Engineer: The target is an antitoxin epsilon/PezA domain-containing protein from Fusobacteriales, with this sequence: MASLYEINLRREILREKSAEILADYDKYLDENNISYESLNPVRVLEKIISEIYRNIFKPEYETIEKLNEANIKLDLALEVLKKLN

The starting nanobody, numbered sequentially along its chain, is: QVQLQESGGGLVQAGDSLRLSCTTSGSRFSSLSLGWFRQAPGEEREFGASIIRDGDTDYADSVKGRFTISRDNAKNTVYLQMNSLKAEDTAVYYCAAGFTNFPLPASFYRYWGQGTQVTVSS

Analyst: All structures and changes in binding here are computed predictions, not measurements.

Engineer: What does Phe99Thr do in the binder's CDR3?

Analyst: It is predicted to be deleterious. Phe99 lies against the target's Leu29 and Asp30, and its backbone hydrogen-bonds to Asp26. The threonine variant has no reliable pose, so I can only infer that the small side chain covers this patch poorly.

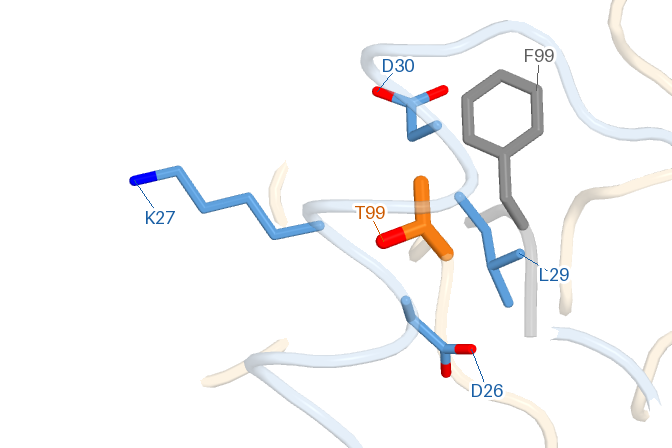
Phe99Thr near target Asp26, Lys27, Leu29 and Asp30, with the old side chain gray, the new one orange and target residues blue. Only one of the repeated predictions is pictured each time, with dashes for its possible hydrogen bonds; the text goes by what most predictions agree on, which may be fewer bonds.

Engineer: And Phe99Tyr, which keeps the ring?

Analyst: That ranks lower than the starting design too. Tyrosine adds only a hydroxyl, yet the predicted placement is again uncertain. An aromatic ring alone apparently isn't enough beside the target's Leu29.

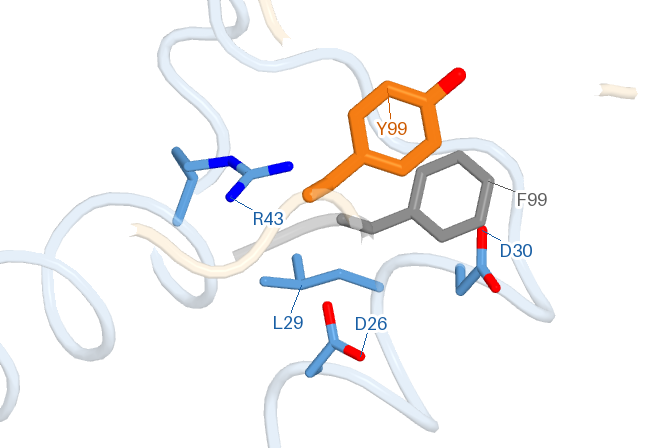
Phe99Tyr with target Asp26, Leu29, Asp30 and Arg43.

Engineer: What about Gly98Leu, one residue earlier?

Analyst: It is predicted to be beneficial and becomes the incumbent. Both residues only graze the target's Asp26. Nearby, binder Thr100 gains a hydrogen bond to Asp26 and packing against Glu46, while binder Arg110 stops packing on Asp26. Leucine is less flexible in its backbone than glycine and may steady the loop.

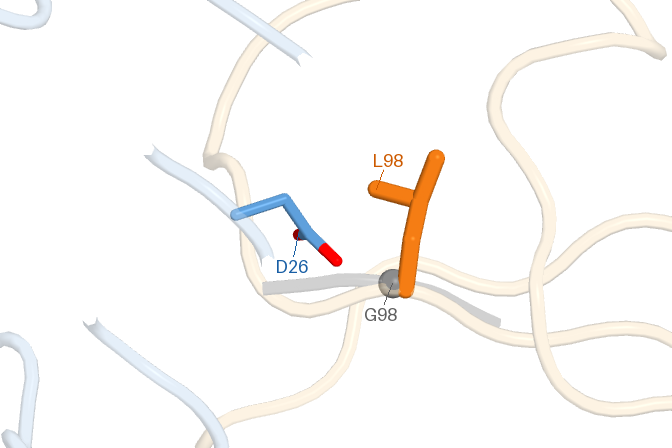
Gly98Leu beside target Asp26.

Engineer: How do Thr100His and Phe102Lys fare together in CDR3?

Analyst: They are predicted to be strongly harmful. Thr100 sits against the target's Tyr25 and Glu46 and hydrogen-bonds to Asp26, while Phe102 covers Leu22, Glu46 and Ser50. The variant has no dependable pose. Polar replacements may suit this partly hydrophobic surface badly, but I can't divide the blame.

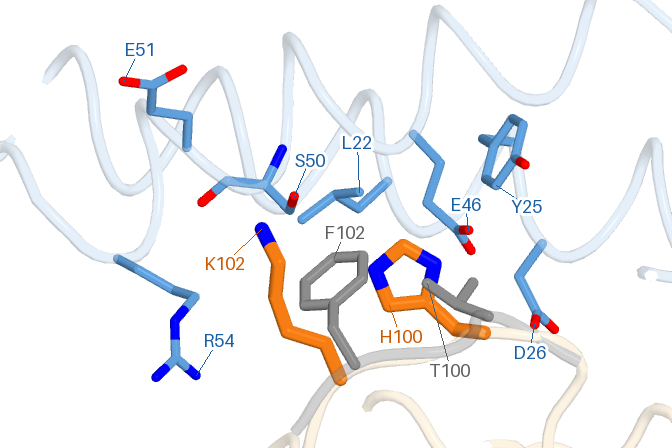
Thr100His and Phe102Lys overlaid on the earlier pose, with target Leu22, Tyr25, Asp26, Glu46, Ser50, Glu51 and Arg54.

Engineer: Suppose Phe99Thr is paired with Phe108Val, further along CDR3.

Analyst: The pair ranks below the incumbent. Thr99 adds a hydrogen bond to the target's Asp26 but leaves Leu29. Phe108 reaches the target's Ala19, Leu22 and Tyr53, whereas valine meets only Ala23. Binder Thr100 also loses its packing on Tyr25. Reduced hydrophobic coverage is a plausible cause.

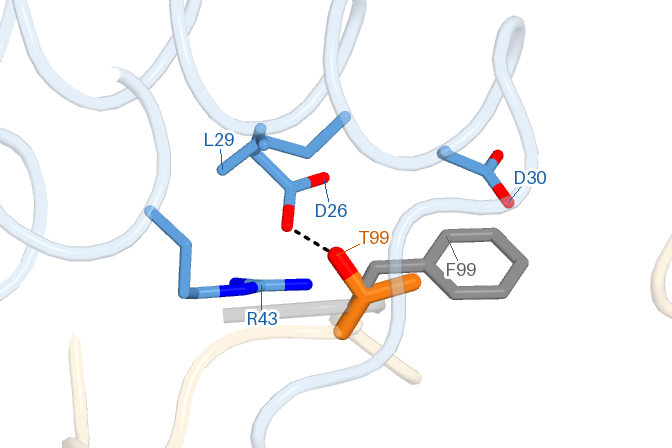
Phe99Thr with target Asp26, Leu29, Asp30 and Arg43.

Engineer: What happens with Thr100Leu?

Analyst: The prediction is strongly beneficial, making this the incumbent. Leucine gives up threonine's side-chain hydrogen bond to the target's Asp26 but keeps the backbone one. It also extends the packing from Tyr25 and Glu46 to Leu22 and Asp26. Filling this space between target helices with a nonpolar side chain seems worth more than the lost bond.

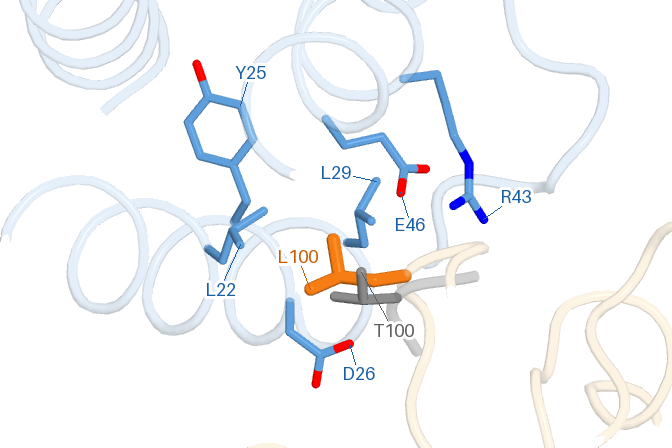
Thr100Leu among target Leu22, Tyr25, Asp26, Leu29, Arg43 and Glu46.

Engineer: And Pro103Leu with Leu104Val, in the middle of that loop?

Analyst: They are predicted to be neutral, so the incumbent stays. Pro103 only brushes the target's Arg54, and Leu104 rests on Tyr53. Neither replacement holds a lasting contact, and binder Pro105 leaves Tyr53 too. These contacts appear dispensable in this design.

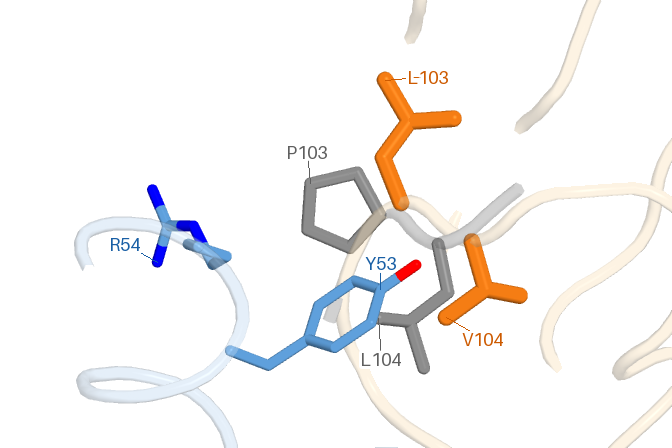
Pro103Leu and Leu104Val near target Tyr53 and Arg54.

Engineer: What about Ser31Lys in CDR1 with Arg110Leu in CDR3?

Analyst: This variant ranks far lower. Ser31 only skims the target's Ser35, Tyr36 and Arg43, but Arg110 forms salt bridges with Asp26 and Asp30, which leucine cannot do. I suspect the missing charge, though the pose is unreliable and the lysine could contribute.

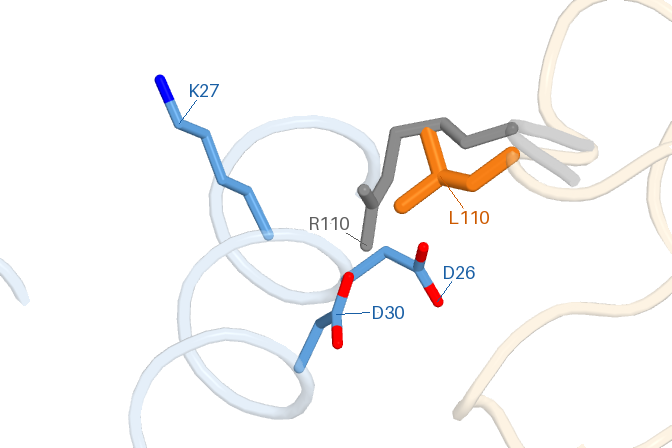
Arg110Leu overlaid on the earlier pose, with target Asp26, Lys27 and Asp30.

Engineer: Back at binder position 99, how does Phe99His do?

Analyst: It is predicted to be harmful. Histidine keeps the packing on the target's Leu29 and Asp30 and adds a hydrogen bond to Asp30. However, binder Arg28 loses its salt bridge to that aspartate and its bond to the Asp30 backbone. The polar ring may disturb an existing pairing while covering Leu29 less favorably.

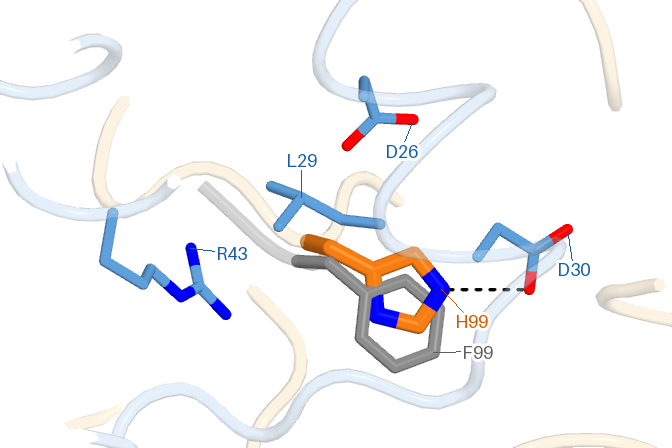
Phe99His with target Asp26, Leu29, Asp30 and Arg43.

Engineer: Take Arg28Thr in CDR1 together with Leu98Asn.

Analyst: That ranks lower. Arg28 has a salt bridge to the target's Asp30 and hydrogen bonds to its backbone and to Asn33, while threonine merely grazes Asn33. Asn98 hardly meets Asp26, much like leucine, but binder Phe99 and Leu100 lose backbone bonds to Arg43 and Asp26, respectively. Either mutation could be responsible.

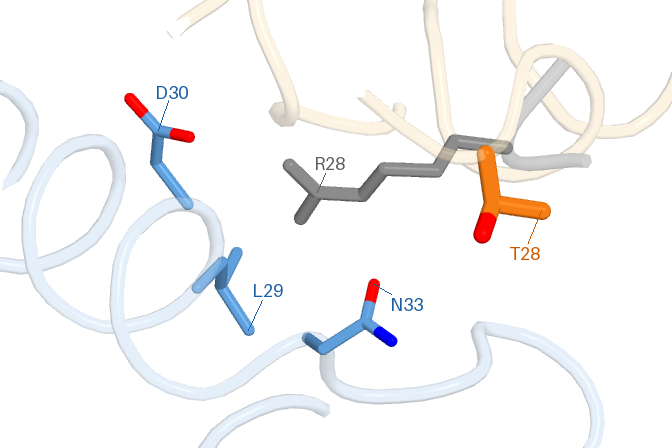
Arg28Thr near target Leu29, Asp30 and Asn33.

Engineer: And Leu98Ser alone?

Analyst: The prediction is deleterious. Serine makes a hydrogen bond to the target's Asp26 that leucine cannot, yet the same backbone bonds from binder Phe99 and Leu100 disappear, and binder Leu104 leaves Tyr53. This fits the idea that Leu98 matters mainly by supporting the loop's shape.

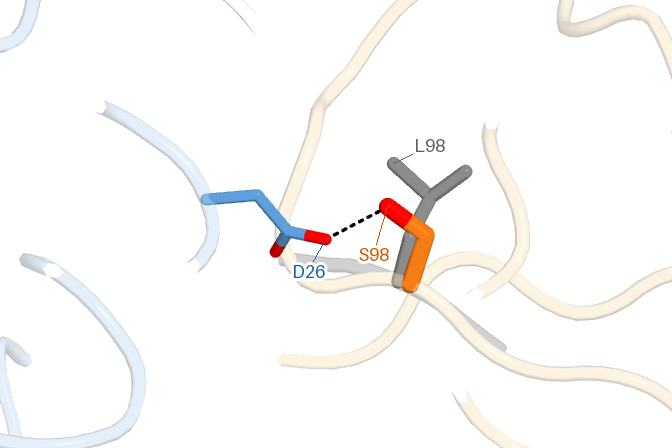
Leu98Ser beside target Asp26.

Engineer: What does Arg110Asn do?

Analyst: It is predicted to be severely harmful, with no trustworthy pose. Asparagine is polar, but it is short and uncharged, so it cannot replace the salt bridges to the target's Asp26 and Asp30. As a lone mutation, it strengthens the case that this acidic patch needs arginine's charge and reach.

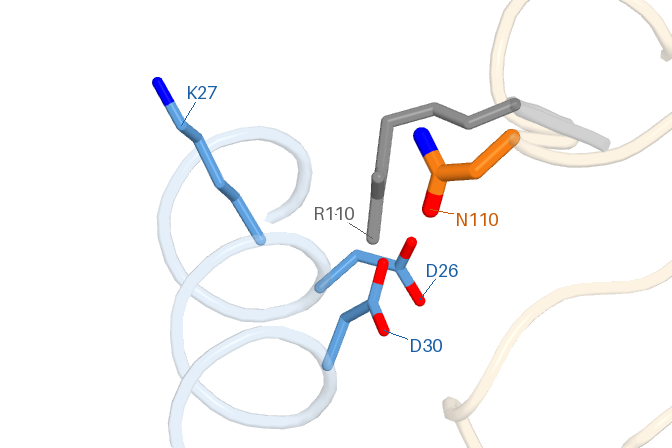
Arg110Asn overlaid on the earlier pose, with target Asp26, Lys27 and Asp30.

Engineer: How about Phe108Leu?

Analyst: It is predicted to be harmless, though no better than the incumbent, which stays. Leucine keeps the target's Ala19 and trades Leu22 and Tyr53 for Ala23. Binder Phe102 picks up Tyr53 and binder Leu104 reaches Ala19, so neighbors may compensate for the missing ring.

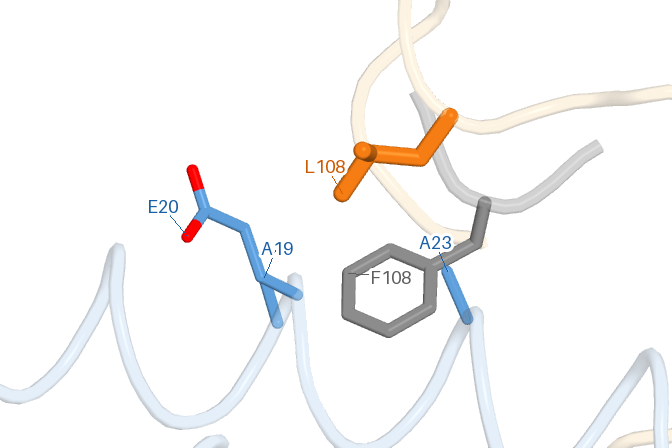
Phe108Leu with the old binder overlaid on the new pose, near target Ala19, Glu20 and Ala23.

Engineer: And Phe99Arg combined with Phe108Met?

Analyst: They rank far below the incumbent. Arg99 gains a salt bridge to the target's Asp30 but loses the backbone bond to Arg43, and Met108 keeps Ala19 and Leu22 but not Tyr53. Binder Arg110 loses its bond to the Asp26 backbone and its packing on Asp30. Another arginine may crowd that patch, although neither mutation is isolated here.

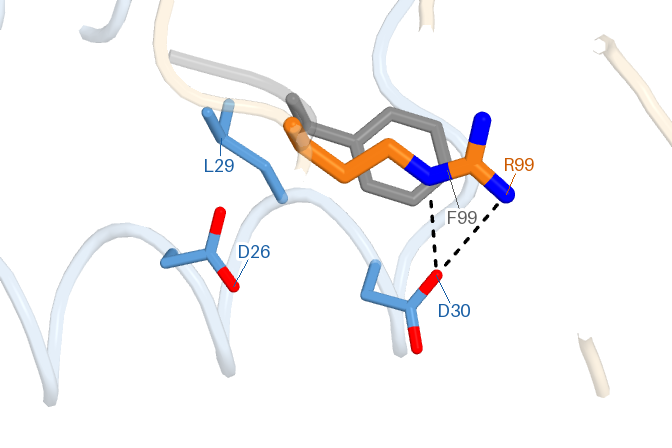
Phe99Arg with target Asp26, Leu29 and Asp30.

Engineer: What comes of Leu98Gln with Asn101Leu, both in CDR3?

Analyst: The combination is predicted to be deleterious. Gln98 still only brushes the target's Asp26. Leu101 keeps asparagine's packing on Tyr36 and backbone bond to Glu46, and adds contact with Arg43. The contacts don't explain the drop, though it matches the other variants with a polar residue at 98.

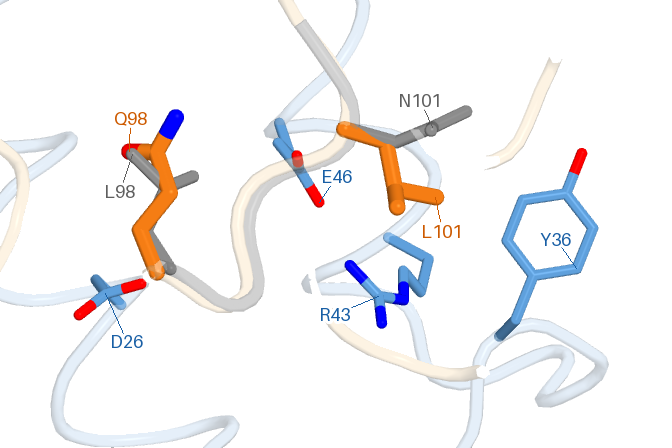
Leu98Gln and Asn101Leu with target Asp26, Tyr36, Arg43 and Glu46.

Engineer: What about Arg53His in CDR2 with Phe102Tyr?

Analyst: This variant ranks higher and becomes the incumbent. Binder His53 stays against the target's Tyr36 but gives up the salt bridge arginine makes here with Glu37. The ring at 102 moves from the target's Ser50 and Glu51 to Tyr53 and Arg54, and binder Leu104 gains Ala19 and Leu22. Better packing may outweigh the losses, which include binder Leu100's backbone bond to Asp26, but neither mutation can be credited alone.

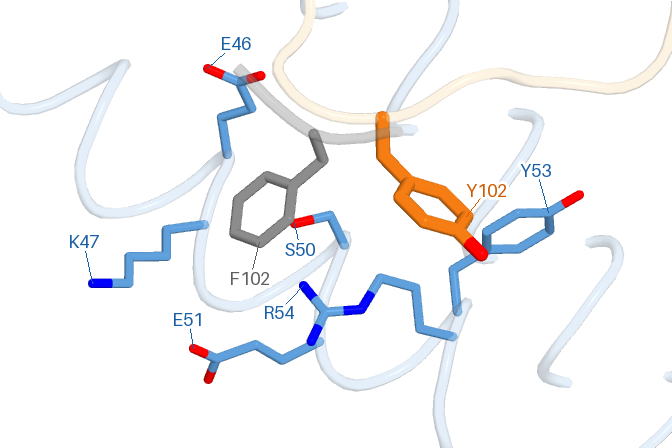
Phe102Tyr among target Glu46, Lys47, Ser50, Glu51, Tyr53 and Arg54.

Engineer: How does Asn101Arg fare?

Analyst: It is predicted to be neutral and is not kept. Like asparagine, arginine leans on the target's Tyr36 and bonds to Glu46 through its backbone. Its charge finds no salt bridge, and binder Tyr102 loses contact with the target's Tyr53.

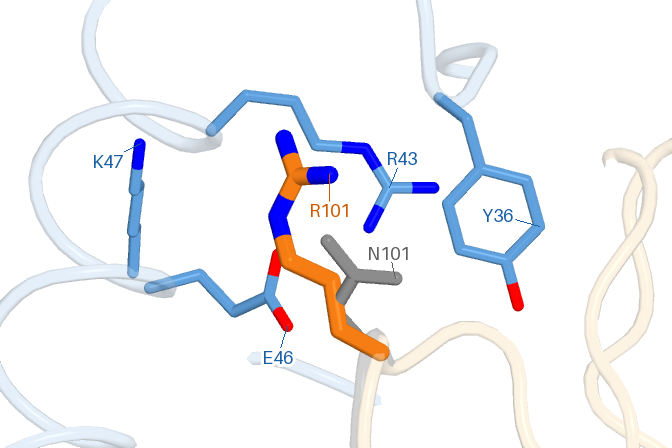
Asn101Arg with target Tyr36, Arg43, Glu46 and Lys47.

Engineer: And Asn101Arg together with Ile52Thr in CDR2?

Analyst: Together they are predicted to be helpful, and both are kept. Neither residue at binder position 52 makes steady contact with the target. Yet the backbones of binder Phe99, Leu100 and Arg101 now hydrogen-bond to the target's Tyr36, and Leu100 regains its bond to Asp26. Since Asn101Arg alone is neutral, Thr52 probably helps indirectly by letting CDR3 settle, though it may need Arg101 to do so.

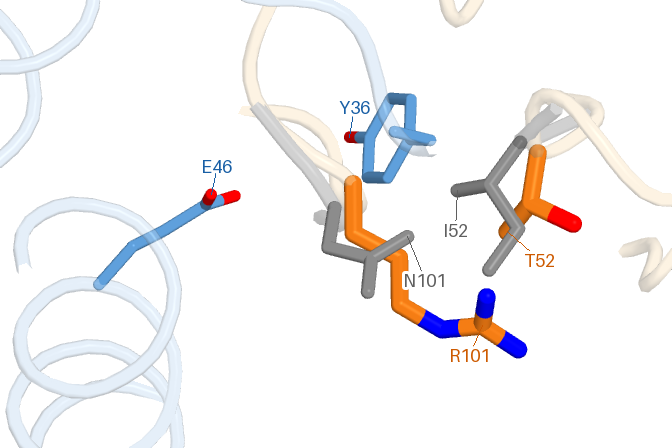
Ile52Thr and Asn101Arg with target Tyr36 and Glu46.

Engineer: Which design is best overall?

Analyst: That last variant, which carries Ile52Thr, Arg53His, Gly98Leu, Thr100Leu, Asn101Arg and Phe102Tyr. It ranks far above the start and has a confidently predicted interface. Its sequence is: QVQLQESGGGLVQAGDSLRLSCTTSGSRFSSLSLGWFRQAPGEEREFGASITHDGDTDYADSVKGRFTISRDNAKNTVYLQMNSLKAEDTAVYYCAALFLRYPLPASFYRYWGQGTQVTVSS

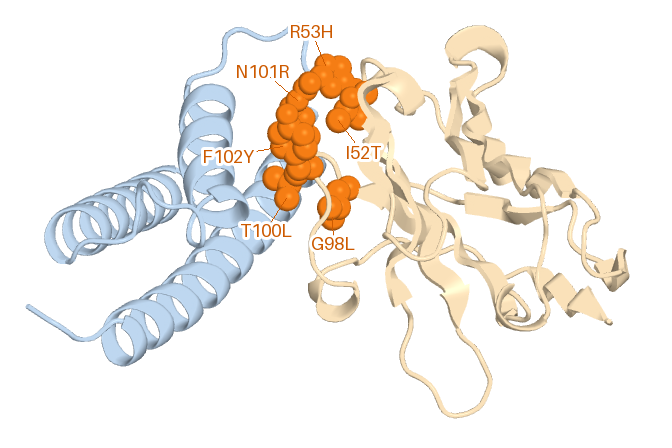
The final complex, with the target pale blue, the binder pale orange and side chains that differ from the start as orange spheres.

Engineer: So what does this target want from a binder?

Analyst: The predictions favor a hydrophobic CDR3 core flanked by arginines. Binder Phe99 covers the target's Leu29, and Leu100 fits among Leu22, Tyr25, Asp26 and Glu46. Binder Arg110 pairs with Asp26 and Asp30, while Arg28 and Tyr111 also hold Asp30. Leucine at 98 appears to support the loop, whose backbone bonds to the target's Asp26, Tyr36, Arg43 and Glu46.

The edges are more forgiving. Phenylalanine or leucine serves at binder position 108, and 103 and 104 tolerate the nonpolar swaps tried. His53 with Tyr102, and Thr52 with Arg101, are favored as pairs.

The predictions argue against replacing Phe99, putting polar residues at 98, or removing the charge at 110. A new hydrogen bond or salt bridge is a poor trade here when it costs nonpolar packing or disturbs the bonds already in place.